# Mutating a helical minibinder against a YlbF family regulator

The site on this YlbF family regulator from Eubacteriales mixes hydrophobic side chains with acids, bases and amides, spread over helices and a loop. A binder must cover the nonpolar surface while compensating any polar group it deprives of water.

Target sequence: MRQVINESKQLNEHIRASEEYRTYLRTKQALLENEELSRHLQEFRAKNYELQNRQGVNPYDEMIELTREYDELLHNSVVSDFLQAEQQICKLLQRVFDSIAEGLEFDYINE

Starting binder, 76 residues in three helices: MFKILRILAKIAKKKGLDKEAEEIEKFMRQKQEYESELLEYAKKNPKNSEKVKILLKEANADAMKFIFKQLKILFQ

This is the structural model for those sequences.
């Protein structure tokens, strides 16, 4: 138990020291310092979330139109840098979690 | 895609947090369906493939945020 916990703390330290995590924090701070860009991105994400949860007719044409409507925002250098950094730390974390979960059995004992 | 979500759902069930477990399982189904349907849409609408990639990237970020939310709920 003690060795596993120590190694997990070291893993956390390595993630926090990673270029992916540091770049994510740096680009996030730059985005948050620009309140207009931050508000605009939050607006896009809120509208996209609403479309994803809407029942009924084909929402994907509307989602595509939403990305077209926000094209200038999504290609702004501050926003684009943040979104790219967010994807990189997301990929790192996904790989870390998949590696931790690999081969672990955590099931009910019944049939 | 996210093996950790399956483990978190099982942990929630063992802790007696059935609503959280159902929420995690629902999220996994909805994410898989959403991604599958987006990819199918891109095949039928190849002009929009780059915008579909944007939507898929947003979905990945949402899934990671959801995982961290569940970690806080389950291990506080």
């Amino acid at each position: 138990m003690r060795q596993v916990i120590n190694e997990s703390k070291q893993l956390n330290e390595h993630i926090r020291a990673s270029e992916e995590y540091r770049t994510y924090l740096r680009t996030k701070q730059a985005l948050l310092e620009n309140e207009e860009l931050s508000r605009h991105l939050q607006e896009f994400r809120a509208k996209n979330y609403e479309l994803q949860n809407r029942q009924g007719v084909n929402p994907y044409d509307e989602m595509i139109e939403l990305t077209r409507e926000y094209d200038e925002l999504l290609h702004n250098s501050v926003v684009s840098d943040f979104l790219q950094a967010e994807q990189q730390i997301c990929k790192l974390l996904q790989r870390v979690f998949d590696s931790i979960a690999e081969g672990l059995e955590f099931d009910y004992i019944n049939e | 895609m996210f093996k950790i979500l399956r483990i978190l759902a099982k942990i929630a069930k063992k802790k007696g947090l059935d609503k959280e477990a159902e929420e995690i399982e629902k999220f996994m189904r909805q994410k898989q369906e959403y991604e599958s349907e987006l990819l199918e849409y891109a095949k039928k609408n190849p002009k929009n493939s780059e915008k579909v990639k944007i939507l898929l990237k947003e979905a990945n970020a949402d899934a990671m945020k959801f995982i961290f939310k569940q970690l806080k709920i389950l291990f506080q």

All structures and binding changes here are computed, with nothing measured at the bench. Each mutant is built from and compared with the reference, the best design so far. Mutations are always in the binder, and target residues are labelled as such.

## p.Ile4Gln, p.Lys10Glu, p.Lys51Met and p.Leu71Ile

Ile4 rests on target Phe97, which Leu71 grazes. Lys10 and Lys51 form salt bridges with target Asp107 and Asp71, respectively. This mutant is thought to leave the binder far less able to bind.

Gln4 adds a hydrogen bond to target Asp98, but both bridges disappear and Glu10 approaches target Glu111. Poorer charge pairing is a likely cause.

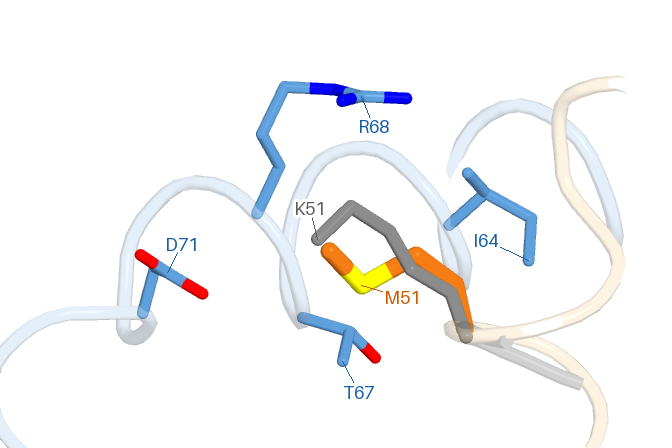
Binder p.Lys51Met (old side chain gray, new orange) beside target Ile64, Thr67, Arg68 and Asp71 (blue). Only one of the repeated predictions is pictured each time, with dashes for its possible hydrogen bonds; the text goes by what most predictions agree on, which may be fewer bonds.

## p.Phe2Leu, p.Glu37Asp, p.Leu55Gly and p.Ala61Leu

Phe2 has no lasting contact, and Glu37 hydrogen-bonds to target Tyr60. On helix 3, Leu55 covers target Met63 and Thr67, while Ala61 meets target Glu86. Interaction is predicted to be disfavoured.

Asp37 keeps the bond and Leu61 reaches target Cys90, but Gly55 only brushes target Met63. Glycine removes packing and tends to destabilize helices, which may explain the loss.

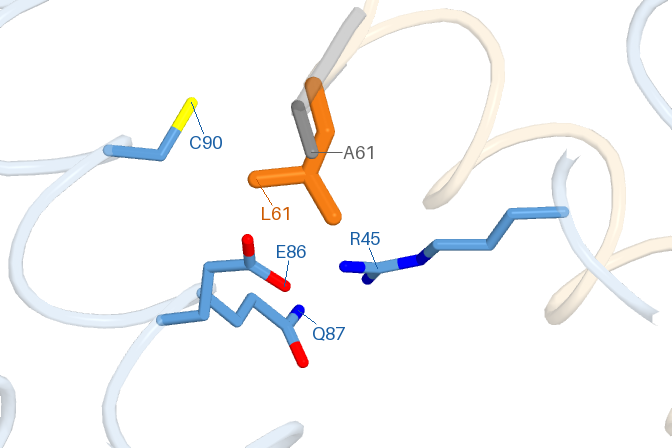
Binder p.Ala61Leu near target Glu86 and Cys90.

## p.Lys14Met and p.Lys57Gln

Lys14 lies against target Phe106, and the backbone of Lys57 hydrogen-bonds to target Gln87. If these mutations are introduced, binding is expected to stay about the same.

Both contacts persist, plausibly because neither needs a charge. The mutations are not kept.

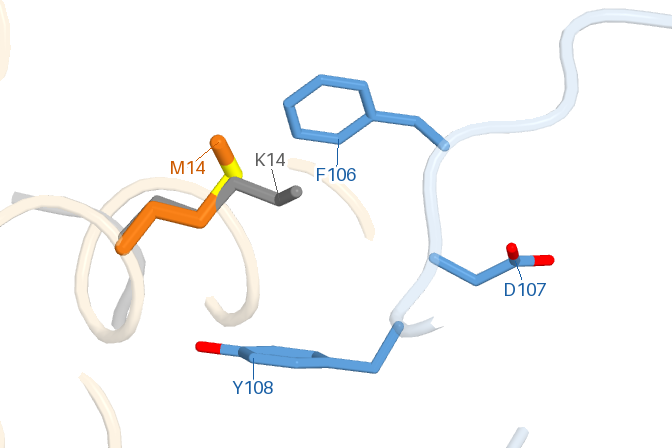
Binder p.Lys14Met near target Phe106, Asp107 and Tyr108.

## p.Ile7Val, p.Lys10Glu, p.Glu37His and p.Leu38Val

Ile7 touches target Ala101, Lys10 pairs with target Asp107, and Glu37 and Leu38 contact target Tyr60. Modelled binding after these mutations is weaker.

His37 and Val38 preserve their contacts, but Val7 scarcely reaches its partner and Glu10 sits among target acids. The cost therefore seems to arise on helix 1.

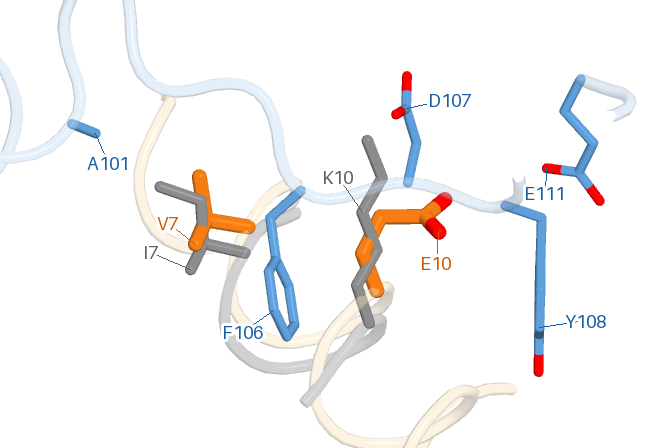
Binder p.Lys10Glu and p.Ile7Val near target Ala101, Asp107 and Glu111.

## p.Lys14Leu and p.Asn48Thr

Lys14 contacts target Phe106. Asn48, in a loop, touches target Ile64 and hydrogen-bonds to target Arg68. This mutant is predicted to leave the binder just as able to bind.

Both replacements maintain the packing, and the hydrogen bond that Thr48 lacks appears dispensable. The starting design remains the reference.

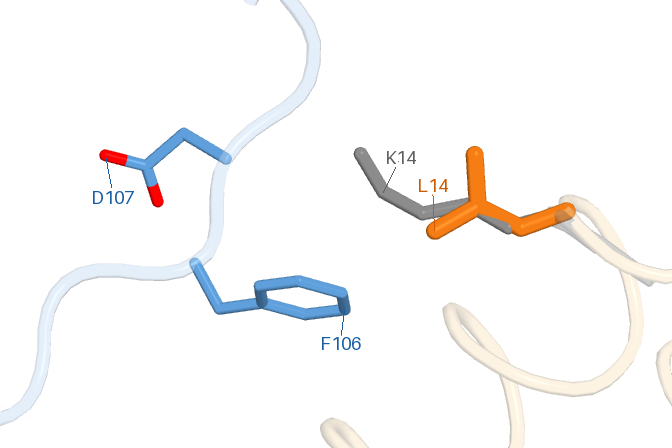
Binder p.Lys14Leu near target Phe106 and Asp107.

## p.Ile7Gln, p.Ile11Arg, p.Tyr34Lys and p.Lys65Arg

Ile7 and Ile11 meet target Ala101 and Phe106, respectively. Tyr34, on helix 2, nestles among target Gln52, Tyr60 and Met63, and Lys65 pairs with target Glu86. Interaction is computed to be strongly disfavoured.

Arg65 retains the salt bridge, but Gln7 and Arg11 largely disengage, and Lys34 offers only a hydrogen bond to the backbone of target Arg54. Polar replacements probably cannot repay so much lost hydrophobic burial.

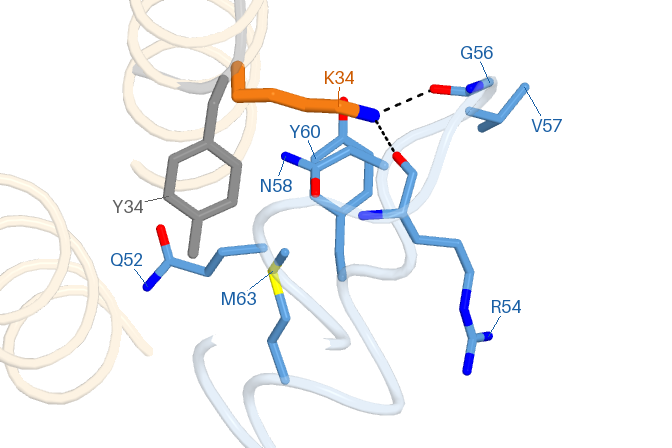
Binder p.Tyr34Lys near target Gln52, Arg54, Tyr60 and Met63.

## p.Glu37Gly, p.Lys57Glu, p.Glu58Arg and p.Ala61Phe

Glu37, Lys57 and Ala61 contact target Tyr60, Gln87 and Glu86, respectively. Glu58 rests on target Phe44 and pairs with target Arg45. If these mutations are introduced, binding is expected to weaken sharply.

Arg58 bridges to target Glu86 but confronts target Arg45, and Gly37 and Glu57 lose their hydrogen bonds. Repulsion may contribute, as may the bulk of Phe61, which finds no new partner.

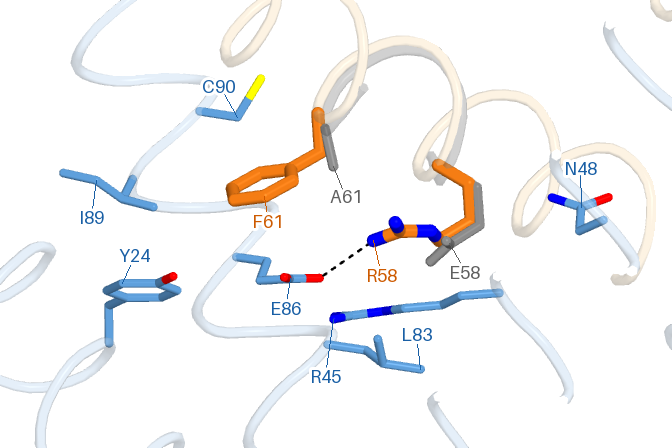
Binder p.Glu58Arg and p.Ala61Phe near target Arg45 and Glu86.

## p.Phe2His, p.Lys3Gln, p.Ile7Thr and p.Lys10Asp

Phe2 and Lys3 make little or no contact. Ile7 covers target Ala101, and Lys10 engages target Phe106 and Asp107. Predicted binding after these mutations is weaker.

None of the replacements makes firm contact. Lysine supplies both a hydrocarbon stem for an aromatic ring and a positive tip for an acid, so the short, negative Asp10 is a plausible culprit, alongside the more polar Thr7.

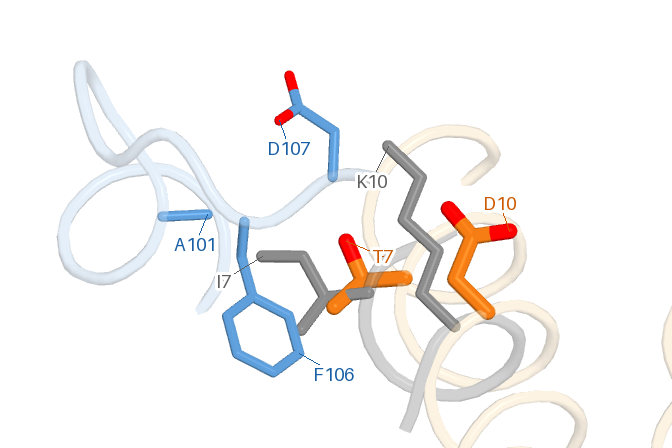
Binder p.Lys10Asp and p.Ile7Thr near target Ala101, Phe106 and Asp107.

## p.Lys3His, p.Ile4Trp, p.Lys13Leu and p.Lys14Tyr

Lys3 and Lys13 skim the target, while Ile4 and Lys14 lean on target Phe97 and Phe106, respectively. This mutant is predicted to leave the binder much less able to bind.

Trp4 reaches target Ile100 and bonds to the backbone of target Phe97, yet neither Ile11 nor Tyr14 now covers target Phe106. Perhaps the large rings shift helix 1, trading contact at one end for contact at the other.

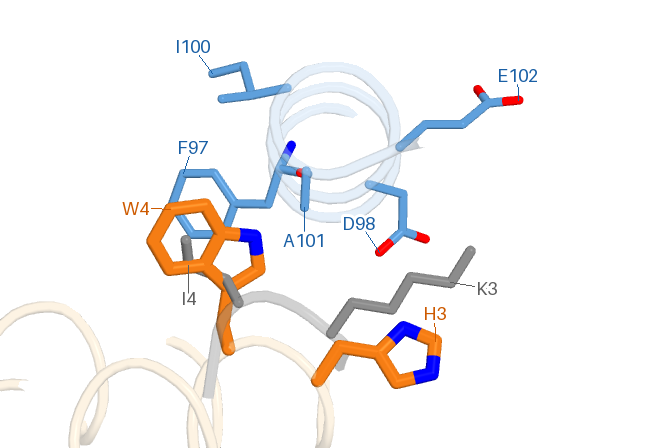
Binder p.Ile4Trp and p.Lys3His near target Phe97, Ile100 and Ala101.

## p.Ile11Trp and p.Asn60Ile

Ile11 sits against target Phe106, and Asn60 lightly touches target Gln87 and Cys90. Under these mutations, modelled interaction is disfavoured.

The replacements keep similar contacts, but Lys14 leaves target Phe106, Met1 leaves target Gln94, and Lys57 loses its backbone bond. Tryptophan may disturb the seating of helix 1, although its effect is not isolated.

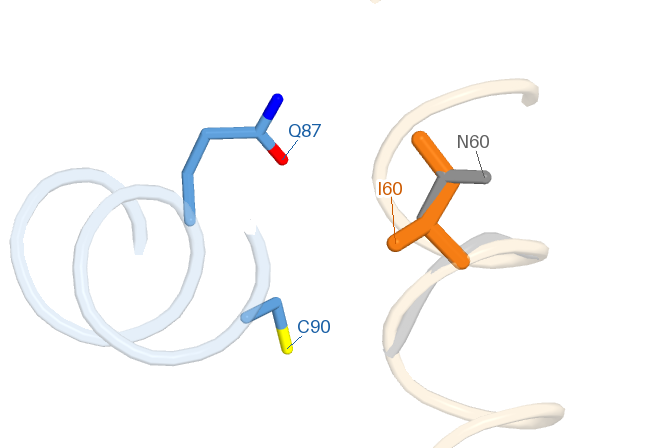
Binder p.Asn60Ile near target Gln87 and Cys90.

## p.Phe2His and p.Glu58Tyr

Phe2 lacks a stable partner, whereas Glu58 touches target Phe44 and bridges to target Arg45. If this pair is introduced, binding is expected to weaken.

His2 stays unengaged. Tyr58 spreads over target Leu41, Phe44, Arg45, Leu74 and Leu83, but the salt bridge goes, as does that between Lys51 and target Asp71. Wider packing apparently fails to replace the charge pairs.

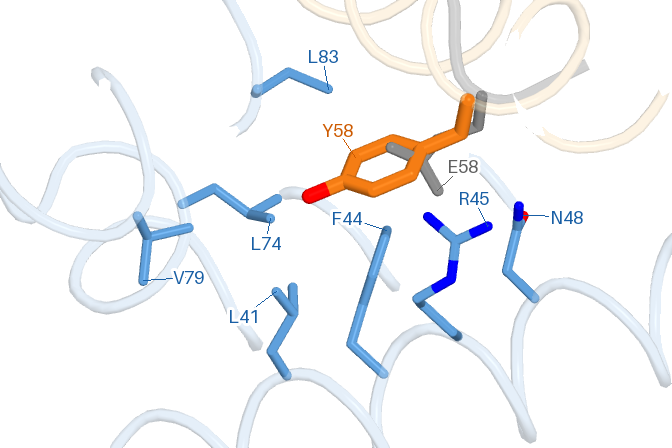
Binder p.Glu58Tyr near target Leu41, Phe44, Arg45, Leu74 and Leu83.

## p.Glu37Gln, p.Lys51Asn, p.Lys65Arg and p.Phe68Leu

Glu37 bonds to target Tyr60, Lys51 and Lys65 pair with target Asp71 and Glu86, and Phe68 covers target Leu93 and Phe97. Computed binding after these mutations is about the same.

Gln37 and Arg65 preserve their interactions, and Leu68 still meets target Phe97, now joined by binder Leu71. Asn51 exchanges the salt bridge for a hydrogen bond to target Thr67. Gains and losses may cancel, and the reference stands.

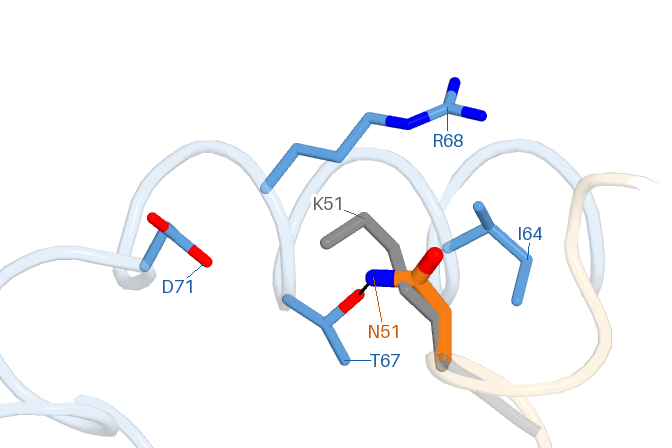
Binder p.Lys51Asn near target Ile64, Thr67 and Asp71.

## p.Lys51Arg and p.Lys57Asn

Lys51 lies along target Ile64 and Arg68 and pairs with target Asp71, while Lys57 contacts target Gln87. This mutant is thought to leave the binder better able to bind, and on that prediction it becomes the reference.

Arg51 keeps the bridge and adds hydrogen bonds to the side chain and backbone of target Thr67. Asn57 holds the old contacts, and Asn60 gains a bond to target Gln87. Arginine's branched tip can serve several acceptors at once, which may outweigh the like charge of target Arg68, though Asn57 could also contribute.

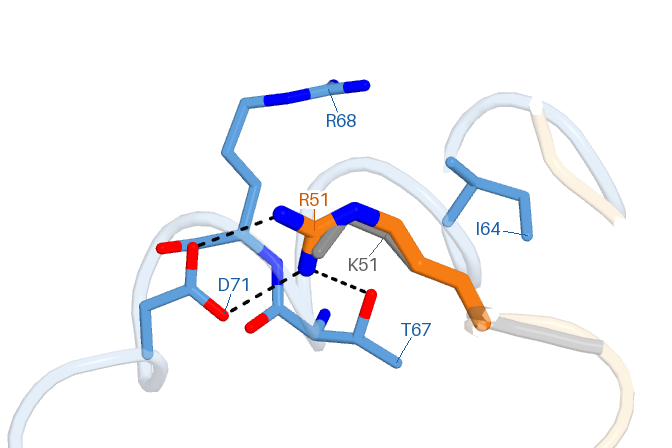
Binder p.Lys51Arg near target Thr67, Arg68 and Asp71.

## p.Leu55Ile and p.Glu58Tyr

In the new reference, Leu55 covers target Met63 and Thr67, and Glu58 still pairs with target Arg45. Interaction is predicted to be disfavoured.

Ile55 keeps the packing, whereas Tyr58 merely rests on target Arg45. As with the earlier tyrosine here, the missing salt bridge is the likely cost.

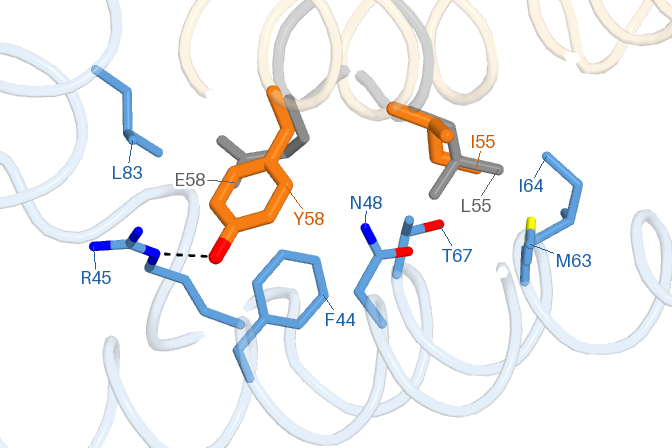
Binder p.Glu58Tyr and p.Leu55Ile near target Arg45, Met63 and Thr67.

## p.Lys3Leu, p.Leu55Phe, p.Ala61His and p.Phe68Glu

Lys3 grazes target Ala101, Leu55 meets target Met63 and Thr67, Ala61 touches target Glu86, and Phe68 covers target Leu93 and Phe97. If these mutations are introduced, modelled binding weakens.

Leu3 settles on target Ala101, Phe55 extends to target Asn48, and His61 bonds to target Glu86. Glu68, however, disengages. A carboxylate suits that hydrophobic patch poorly, which may outweigh the gains.

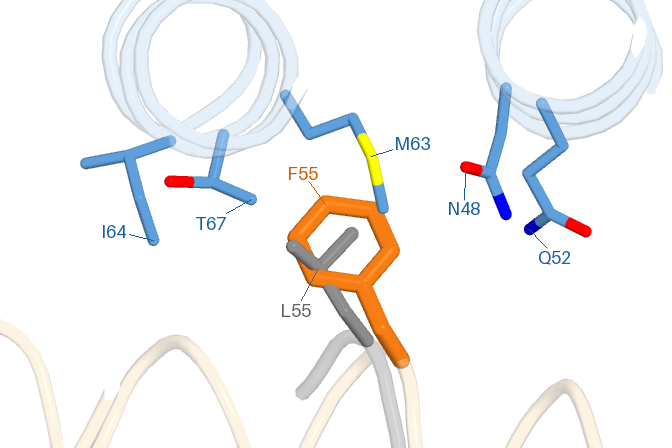
Binder p.Leu55Phe near target Asn48, Met63 and Thr67.

## p.Glu58Arg and p.Ala61Leu

Glu58 bridges to target Arg45, and Ala61, a helical turn away, meets target Glu86. Predicted binding after these mutations is much weaker.

Leu61 adds contact with target Cys90, but Arg58 faces a like charge, and binder Ile54, Leu55 and Asn57 all lose contacts. Repulsion probably unsettles helix 3. Both Arg58 mutants also enlarge position 61, however, so charge and crowding cannot be separated.

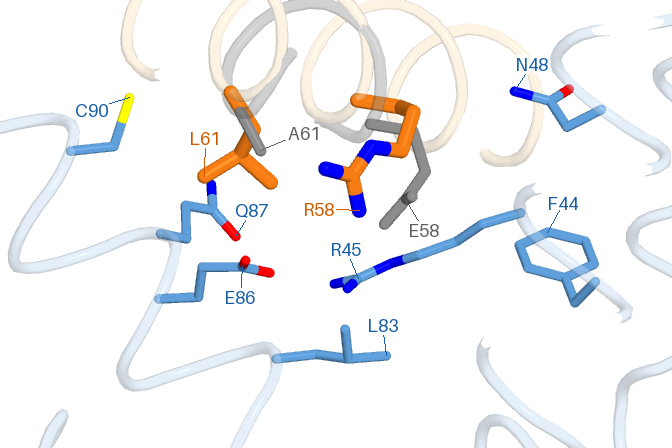
Binder p.Glu58Arg and p.Ala61Leu near target Arg45, Glu86 and Cys90.

## p.Lys10Leu and p.Arg51Leu

In this reference, Lys10 touches target Phe106 and pairs with target Glu111. Arg51 bonds to target Thr67 and Asp71. This mutant is expected to leave the binder less able to bind.

The leucines maintain the packing, and Leu10 adds target Tyr108, but the polar interactions vanish. Hydrocarbon alone seems insufficient at one or both positions.

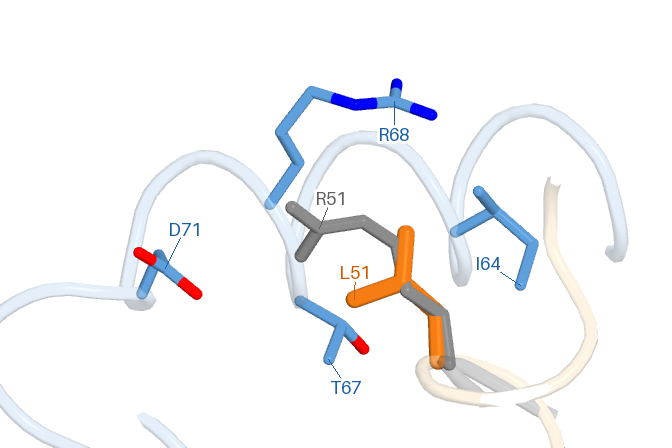
Binder p.Arg51Leu near target Ile64, Thr67, Arg68 and Asp71.

## p.Ile4Phe, p.Lys14Leu, p.Asn60Leu and p.Met64Val

Ile4 and Lys14 contact target Phe97 and Phe106, respectively. Asn60 bonds to target Gln87, and Met64 spans target Cys90, Leu93, Gln94 and Phe97. Interaction is computed to be favoured, and this mutant becomes the reference.

Phe4 covers target Phe97 and Ile100, while Leu14 holds target Phe106. Val64 retains only target Cys90, but Leu60 lies across target Cys90, Lys91 and Gln94. Redistributed hydrophobic packing probably helps, though no single mutation can take the credit.

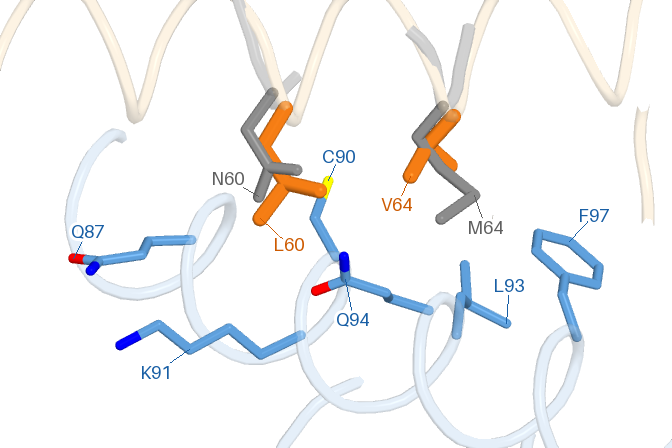
Binder p.Met64Val and p.Asn60Leu near target Cys90, Lys91 and Gln94.

## What this target asks of a binder

The best predicted design carries p.Ile4Phe, p.Lys14Leu, p.Lys51Arg, p.Lys57Asn, p.Asn60Leu and p.Met64Val.

Final sequence: MFKFLRILAKIAKLKGLDKEAEEIEKFMRQKQEYESELLEYAKKNPKNSERVKILLNEALADAVKFIFKQLKILFQ

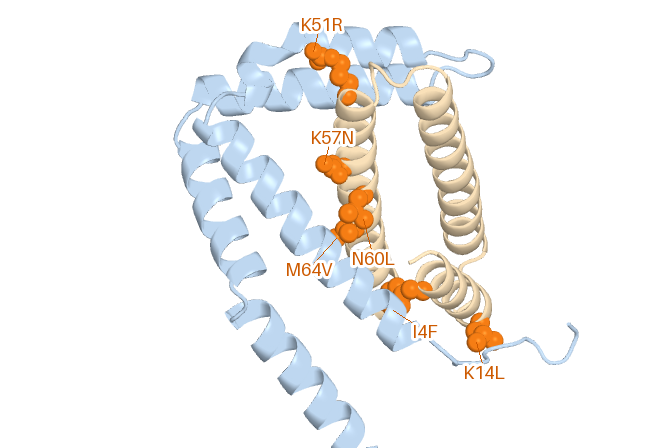
The final complex, target pale blue and binder pale orange, with side chains that differ from the start as orange spheres.

The predictions favour matched charges: Glu58 opposite target Arg45, Lys10 beside target Asp107 or Glu111, and Arg51 engaging target Thr67 and Asp71.

They also favour well-fitted hydrophobic cover. Phe4, Ile67 and Phe68 gather around target Phe97, Ile7 meets target Ala101, and Leu60 and Val64 share target Cys90. Tyr34, Leu38, Tyr41 and Leu55 cover the patch around target Tyr60 and Met63. Position 14 tolerates lysine, methionine or leucine against target Phe106.

The predictions argue against acids at positions 10 or 68, arginine or tyrosine at 58, glycine at 55, polar replacements at 7, 11 and 34, tryptophan on helix 1, and enlarging Ala61. Each warning rests on combined mutations, but together they suggest that an added contact seldom pays for a broken charge pair or an uncovered hydrophobic patch.